User: The target is the 3'(2'),5'-bisphosphate nucleotidase CysQ from Alphaproteobacteria: MGMMKDDAALLAFFEELAVAAGLEIMRYYEAGCEVEQKSDDTPVTAADRAAESIILDGFARAGLGTPCVSEEAASSGVIPACDAGGFLLVDPLDGTREFIARRPDFTVNIGLIRDGAPALGVVFAPARNLLYSGRPGVAYEVALVDGKMAERREIRVRSMRTPPAIVASRSHLTDETRAFINRHEGAETVSIGSSLKFCIIARGDADLYPRFGRTMQWDTAAGDAVLRAAGGRALTVEGEPLTYGPKGGGQGLDAFASPHFIAEGASA

The starting binder is a nanobody: EVQLVESGGGVVQPGGSLRLSCVASRITVSKVWMAWYRQTPGNQRDWLATIIPSGTTFYADSVKGRFTVSRDNAKNTVYLQMNSLRPEDTALYYCRDSDEGYWGQGTLVTVSS

Modelled complex:
């Protein structure tokens, strides 16, 4: 099992798992277009669970003994011990609102944490046929053509424009986030869901992503890894880089809440 | 190298006000994240407030509503306006360039009757 010693090989493995999971999500996405949704609050949960199984089974078959915190398992109370040796953060389907609304910007997120920092990340938007990945020092965009990954293209953040292009959630904005956007006279706002918000900055198409509302580490780790690999950063309001792992004072899921942050590309 | 020089500390009665200044050199305060911290003996430095290039500000709960961070770009200076001061605000106050992690030498604030 030499993959853990070779970040390029490990990243390729995560990319393959994300694609397999994303293609399975698309089966639910397409089938649901013709099926009336009953009063069950869980139709997205079936897609989430199927995608999660593909990813976790893939880790097991590869003999990857790294602890994994995934959204669905964690929600059911299964949270492994995370140590200094590293752990995985997985959101098998990020962007439930987008999935239900038939918008194409939901993603599969796989992130590897080393020493509290996001070292490797994959963000795959199956309905857009776009995959983003990052390992230390290099970030990629990959198109899917007929269900298969095309050649990787290296991506990097851009120098911040004046006024900046600001990425915001397509969903409800908090008052704090809206106020932030409003202080940037003339700024273009880009509305998109899921972890794609990190990736738009990573590829040099936007400059800032303010998040002053609740989010979880499995929603941010993969995108943050891609962004850092592209030369950007995600900072708490104190100005510190985001860190990952269970936080003191939190219980269960709350230990994996992310603080408010601003993600950004390169300074001007 | 970056230099940050705090001033404006002193002795003030409870309920009083002070304005701290942080003059920066070799950085442009309007282009980086600037923050204020304070420290009491034997403790870690506590974050108080941040101002980022857009002018957006953030505050720790312990000082929100009493302290205001601002800057004067022409003077390359960041300010901390402290109102309704309490004895527990007694500390050494530092400004920080959060981008590069530089600290000033600090200015002492003493709140006592």
């Amino acid at each position: 099992m030499g993959m853990m010693k070779d970040d390029a090989a490990l990243l390729a493995f995560f990319e393959e798992l994300a694609v397999a999971a994303g293609l399975e999500i698309m089966r639910y996405y397409e089938a649901g277009c013709e099926v009336e949704q009953k009063s069950d609050d869980t139709p997205v949960t079936a897609a989430d669970r199927a995608a999660e199984s593909i990813i976790l089974d893939g880790f097991a078959r590869a003999g990857l003994g790294t602890p994994c915190v995934s959204e669905e398992a964690a929600s059911s109370g299964v949270i492994p011990a995370c140590d200094a040796g590293g752990f995985l953060l997985v959101d098998p389907l990020d962007g439930t609102r987008e999935f239900i609304a038939r918008r194409p910007d939901f993603t599969v997120n796989i992130g590897l944490i080393r020493d509290g920092a996001p070292a490797l990340g994959v963000v795959f938007a199956p309905a857009r046929n776009l995959l983003y990945s990052g390992r230390p020092g290099v970030a990629y965009e990959v198109a899917l053509v007929d269900g298969k990954m095309a050649e990787r293209r290296e991506i990097r953040v851009r120098s911040m424009r004046t006024p900046p292009a600001i990425v915001a959630s397509r969903s409800h904005l908090t008052d704090e986030t809206r106020a932030f956007i409003n202080r940037h006279e003339g700024a273009e706002t880009v509305s998109i869901g899921s972890s794609l918000k990190f990736c738009i900055i990573a590829r040099g198409d936007a400059d800032l992503y303010p998040r002053f509302g609740r989010t979880m580490q499995w929603d941010t780790a993969a995108g943050d890894a891609v962004l850092r690999a592209a030369g950007g950063r995600a900072l708490t309001v104190e100005g510190e880089p985001l860190t990952y792992g269970p936080k003191g004072g939190g219980q269960g899921l709350d230990a994996f809440a992310s603080p408010h942050f601003i993600a950004e590309g390169a300074s001007a | 190298e970056v230099q940050l020089v705090e001033s404006g500390g002193g002795v003030v009665q409870p309920g009083g006000s002070l304005r701290l200044s942080c003059v920066a050199s070799r950085i442009t305060v309007s282009k980086v994240w600037m923050a204020w911290y304070r420290q009491t003996p034997g403790n870690q430095r506590d974050w108080l407030a941040t101002i980022i290039p857009s002018g957006t500000t953030f505050y720790a709960d312990s000082v929100k509503g009493r302290f205001t961070v601002s800057r004067d770009n022409a003077k390359n200076t960041v300010y901390l306006q402290m109102n309704s001061l309490r004895p527990e605000d007694t500390a050494l106050y530092y400004c920080r360039d959060s981008d590069e992690g530089y600290w000033g030498q600090g200015t002492l604030v003493t709140v006592s009757s």

Where do they meet?

Expert: On a largely hydrophobic patch with charged edges. The binder's W33, in CDR1, rests on target L235, V237, G239 and I262. In CDR2, F58 covers target F212, V237 and I262, T50 hydrogen-bonds to the V237 backbone, and I52, S54 and T56 meet the helical F180 or H184. Framework W47 lies against target V237 and E238, while CDR3's R96 and D99 form salt bridges with target E240 and R233.

Numbering runs sequentially along each chain, without an antibody scheme. All structures and binding changes here are computed, not measured. Each candidate is made from the best design so far, the template.

User: Hypothetically, would S54T make binding worse or better?

Expert: Better, by prediction, so this becomes the template. Serine only rests against target H184, whereas threonine also hydrogen-bonds to it, perhaps because branching orients its hydroxyl. Binder W33 gains a hydrogen bond to target E264, and F58 reaches target F180.

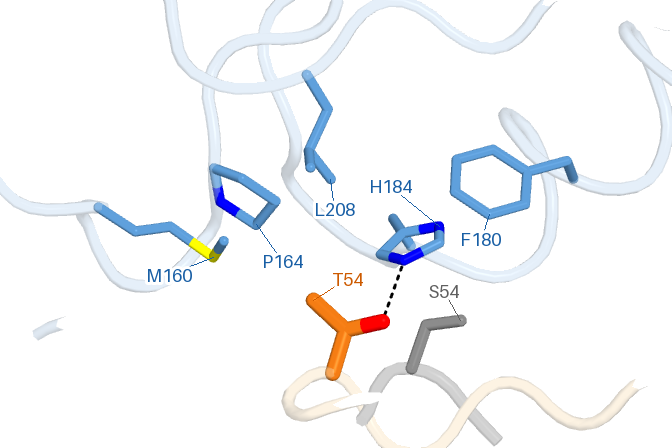
S54T near target F180 and H184, with the old side chain gray, the new one orange and target residues blue. These views use one predicted model apiece and draw its polar contacts as dashes; the description keeps to bonds found in a majority of the models.

User: Tell me if T50S with I52F compromises binding.

Expert: Yes, predicted binding suffers badly. The template's T50 bonds to the target's V237 backbone and I52 touches F180, but this candidate cannot be placed reliably. Phenylalanine may be too bulky, though neither substitution is tested alone.

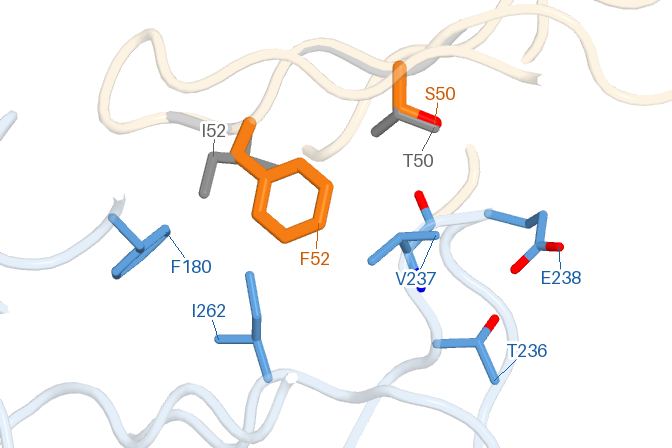
T50S and I52F laid onto the template's pose, near target F180 and V237.

User: Does T57N with F58M weaken the interaction?

Expert: Yes, greatly, in the model. Methionine keeps most of F58's partners but loses target F180. N57 grazes target R183, where threonine has no steady contact, and binder S98 gains a hydrogen bond to the E238 backbone, apparently too little compensation.

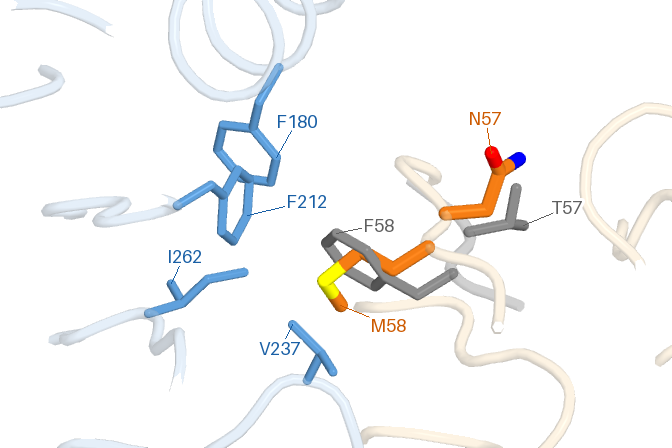
T57N and F58M with target F180, F212, V237 and I262.

User: Rank W33F with T56R against the template.

Expert: The template is predicted to bind far more strongly. Its W33 spans the target's hydrophobic patch and bonds to E264, while T56 touches F180. The candidate has no trustworthy pose; phenylalanine's smaller ring and missing hydrogen-bond donor may contribute.

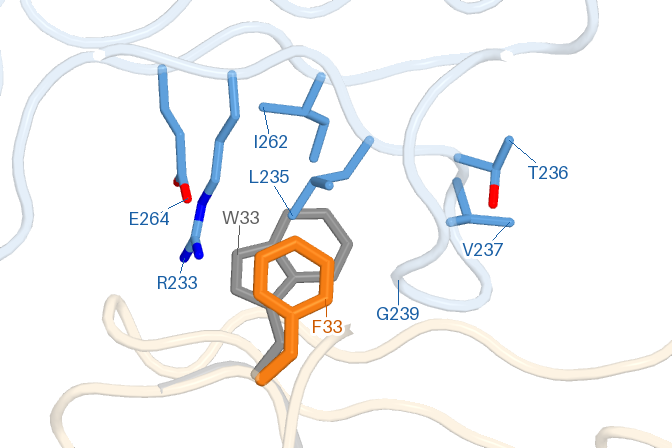
W33F overlaid on the template's pose, near target L235, V237 and E264.

User: What consequence does T56V with E100N have for binding?

Expert: Predicted binding becomes much stronger, and both substitutions carry forward. Valine replaces threonine's hydroxyl with a methyl, keeping target F180 and adding R183. Position 100, in CDR3, has no steady contact either way. Better packing against the helix is plausible, but removing a negative charge could also matter.

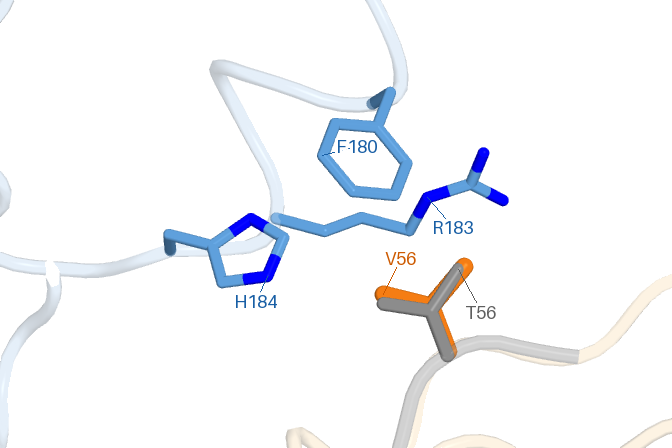
T56V beside target F180, R183 and H184.

User: Is T54I with S98A an improvement or a regression?

Expert: A large predicted regression, with no dependable pose. Isoleucine cannot supply T54's hydrogen bond to target H184, which may matter more than changing S98, a CDR3 residue that only brushes target E238 and G239.

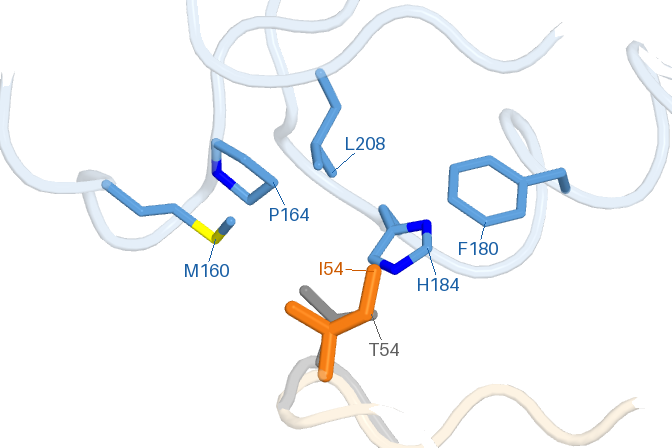
T54I near target M160, F180 and H184.

User: Would T54G with V56T make binding worse or better?

Expert: Far worse, as modelled. Glycine loses the hydrogen bond to target H184 and only skims that residue and R183. T56 keeps target F180 but gives up R183, and binder F58 loses F180. Together they seem to loosen the hold on the helix.

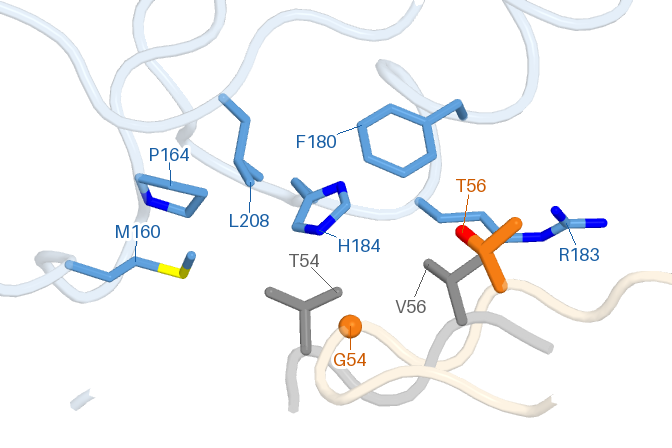
T54G and V56T with target F180, R183 and H184.

User: Tell me whether T50Y with R96N compromises binding.

Expert: Yes, severely, according to the prediction, and no reliable pose emerges. Tyrosine may not fit where T50 bonds to the target's V237 backbone, and neutral asparagine cannot replace R96's salt bridge to target E240.

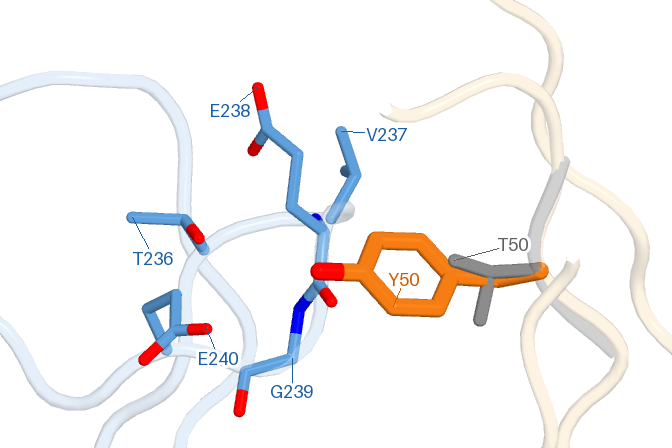
T50Y laid onto the template's pose, near target V237 and E238.

User: Does W33Y with T54V weaken the interaction?

Expert: Yes, it is expected to weaken sharply. The pose is uncertain, but both substitutions threaten hydrogen bonds: valine lacks the hydroxyl that meets target H184, and tyrosine may not reach target E264 as tryptophan does.

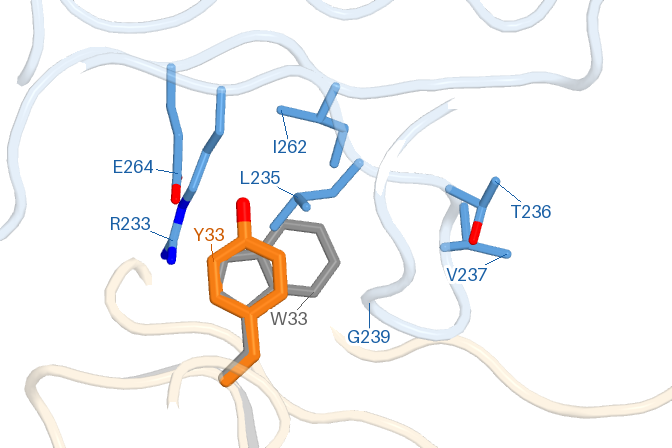
W33Y overlaid on the template's pose, near target L235, I262 and E264.

User: Rank P53V with S98V against the template.

Expert: The candidate appears stronger in the prediction and becomes the template. V98 settles against target G239, which serine only brushes. In CDR2, V53 grazes target M160 and S267, where proline has no steady contact. Binder W33 also gains packing against E264, so the benefit may be shared.

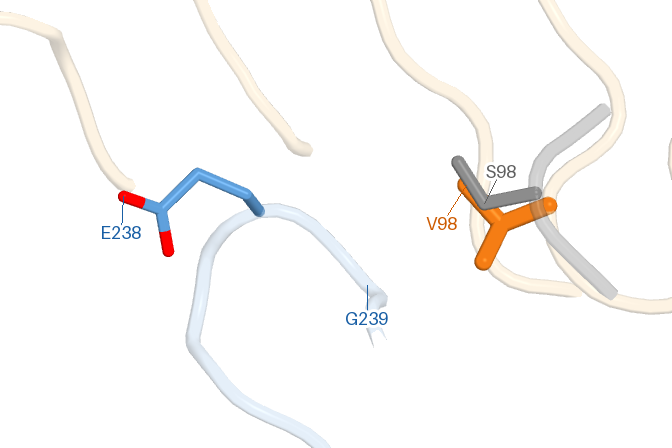
S98V beside target E238 and G239.

User: What does W33R do to binding?

Expert: Predicted binding becomes weaker. Arginine forms a salt bridge with target E264, but loses tryptophan's hydrophobic packing and sits near the target's positive R233. Binder T50 also loses its bond to V237. The new charge pair seemingly cannot repay those costs.

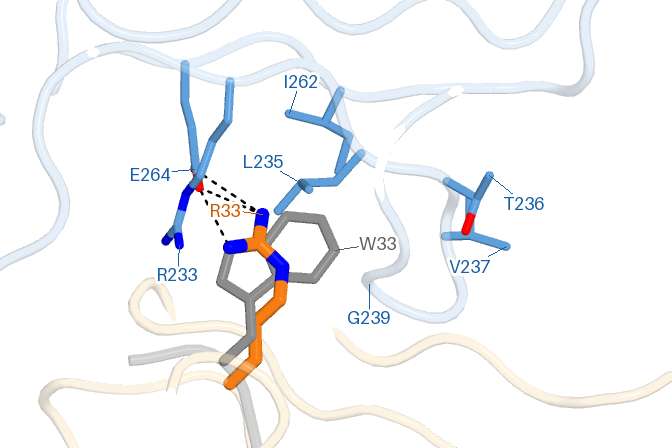
W33R among target R233, L235, V237 and E264.

User: Is W33T with D99F an improvement or a regression?

Expert: A steep regression in computed binding. Threonine scarcely reaches target L235, G239 and E264, which tryptophan covers. F99 lies against target R233 but forfeits the salt bridge. Closer contact between binder V53 and target M160 does not rescue the pair.

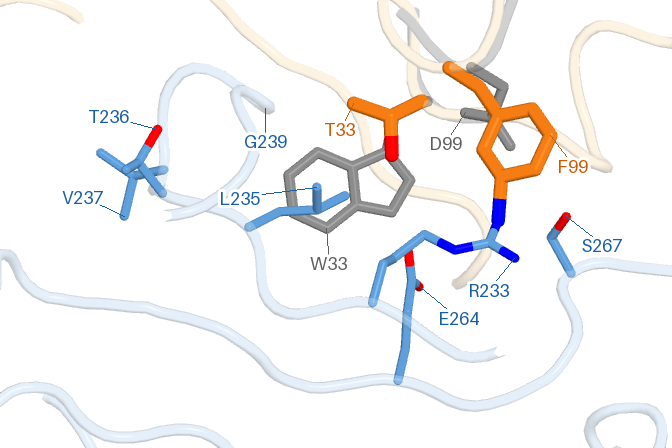
W33T and D99F with target R233, L235 and E264.

User: Would T54E with F58Y make this a worse binder or a better one?

Expert: Much worse, the prediction says, with no credible pose. The template's T54 now touches target M160 as well as bonding to H184, and F58 sits among hydrophobic residues. A longer, charged side chain at 54 or an added hydroxyl at 58 could disturb that fit.

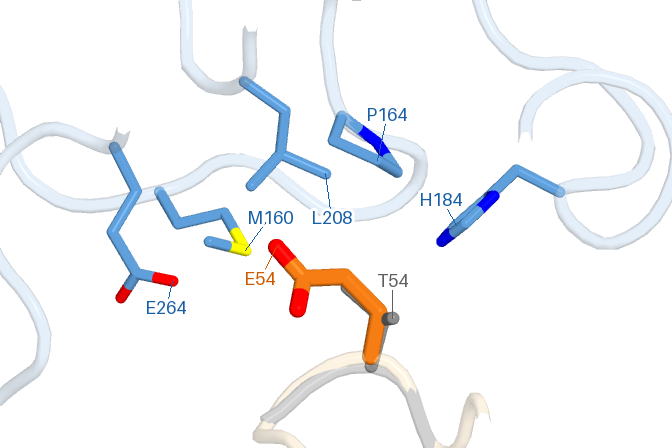
T54E laid onto the template's pose, near target M160 and H184.

User: Tell me if V56I compromises binding.

Expert: No, predicted binding is about the same, and the template keeps valine. Isoleucine retains target F180 and R183 and adds H184. The contacts do not explain why that brings no clear gain.

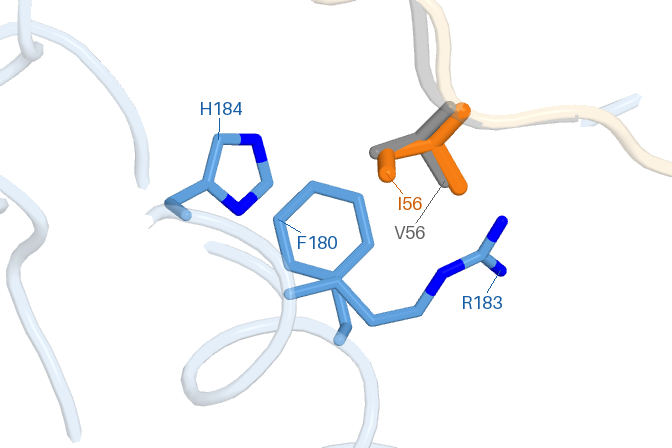
V56I beside target F180, R183 and H184.

User: Does T57R with F58L weaken the interaction?

Expert: Yes, the modelled interaction is far weaker. Position 57 goes from grazing target R183 to a backbone hydrogen bond with it. However, leucine keeps only target V237, losing F180, F212 and I262, and binder W33 loses V237. The lost packing probably dominates.

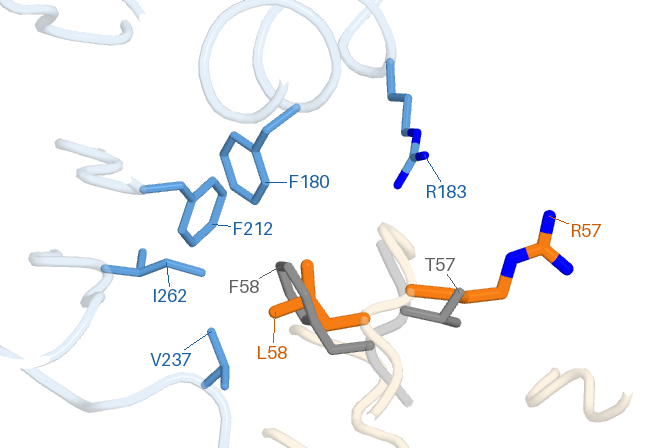
T57R and F58L with target F180, R183, F212 and V237.

User: Rank V53Y with F58M against the template.

Expert: The template's predicted binding is far stronger. Y53 lies firmly against target M160 and S267, which valine only brushes, and both touches and hydrogen-bonds to E264. Yet M58 again loses target F180, and binder W33 loses V237. Gains at the edge seem unable to offset a disturbed center.

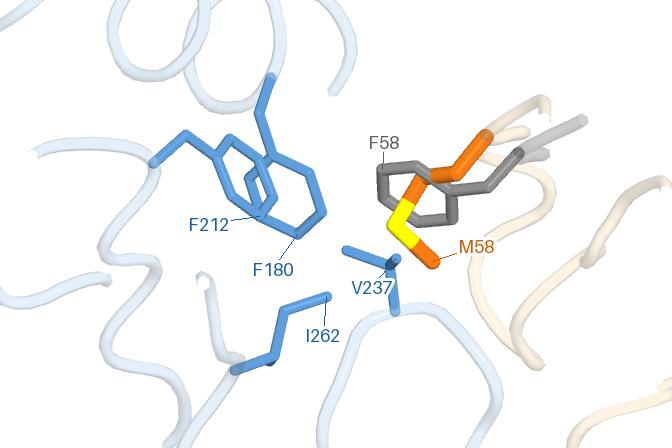
F58M among target F180, F212, V237 and I262.

User: Which design comes out best overall?

Expert: The one carrying P53V, S54T, T56V, S98V and E100N. It is predicted to bind far better than the start, with a confidently modelled interface that also includes a hydrogen bond from framework Y37 to the target's E238 backbone.

Its sequence is: EVQLVESGGGVVQPGGSLRLSCVASRITVSKVWMAWYRQTPGNQRDWLATIIVTGVTFYADSVKGRFTVSRDNAKNTVYLQMNSLRPEDTALYYCRDVDNGYWGQGTLVTVSS

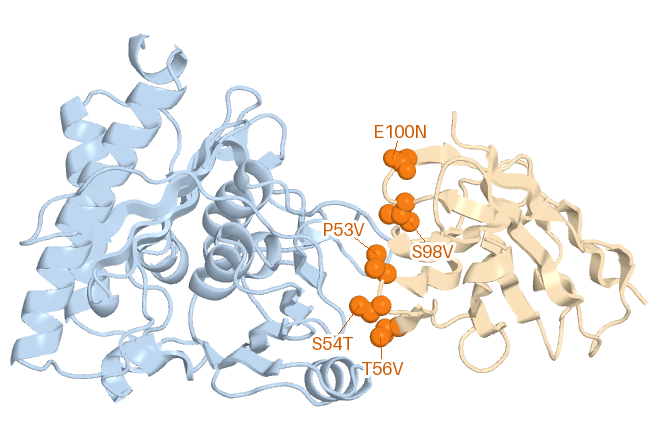
The final complex, with the target pale blue, the binder pale orange and side chains that differ from the start as orange spheres.

User: What does this target want from a binder?

Expert: The predictions favor an aromatic center: tryptophan at 33 to cover the target's L235, V237 and I262 while bonding to E264, and phenylalanine at 58 to span F180, F212, V237 and I262. Along the target's helix, they favor threonine at 54, whose hydroxyl meets H184, and valine or isoleucine at 56. Valines at 53 and 98 help as a pair.

They also favor keeping the binder's T50, I52 and the R96 and D99 salt bridges, though these change only in paired substitutions, so their separate worth is uncertain. They disfavor a positive charge at 33 beside target R233, and trading central aromatic packing for extra polar contacts.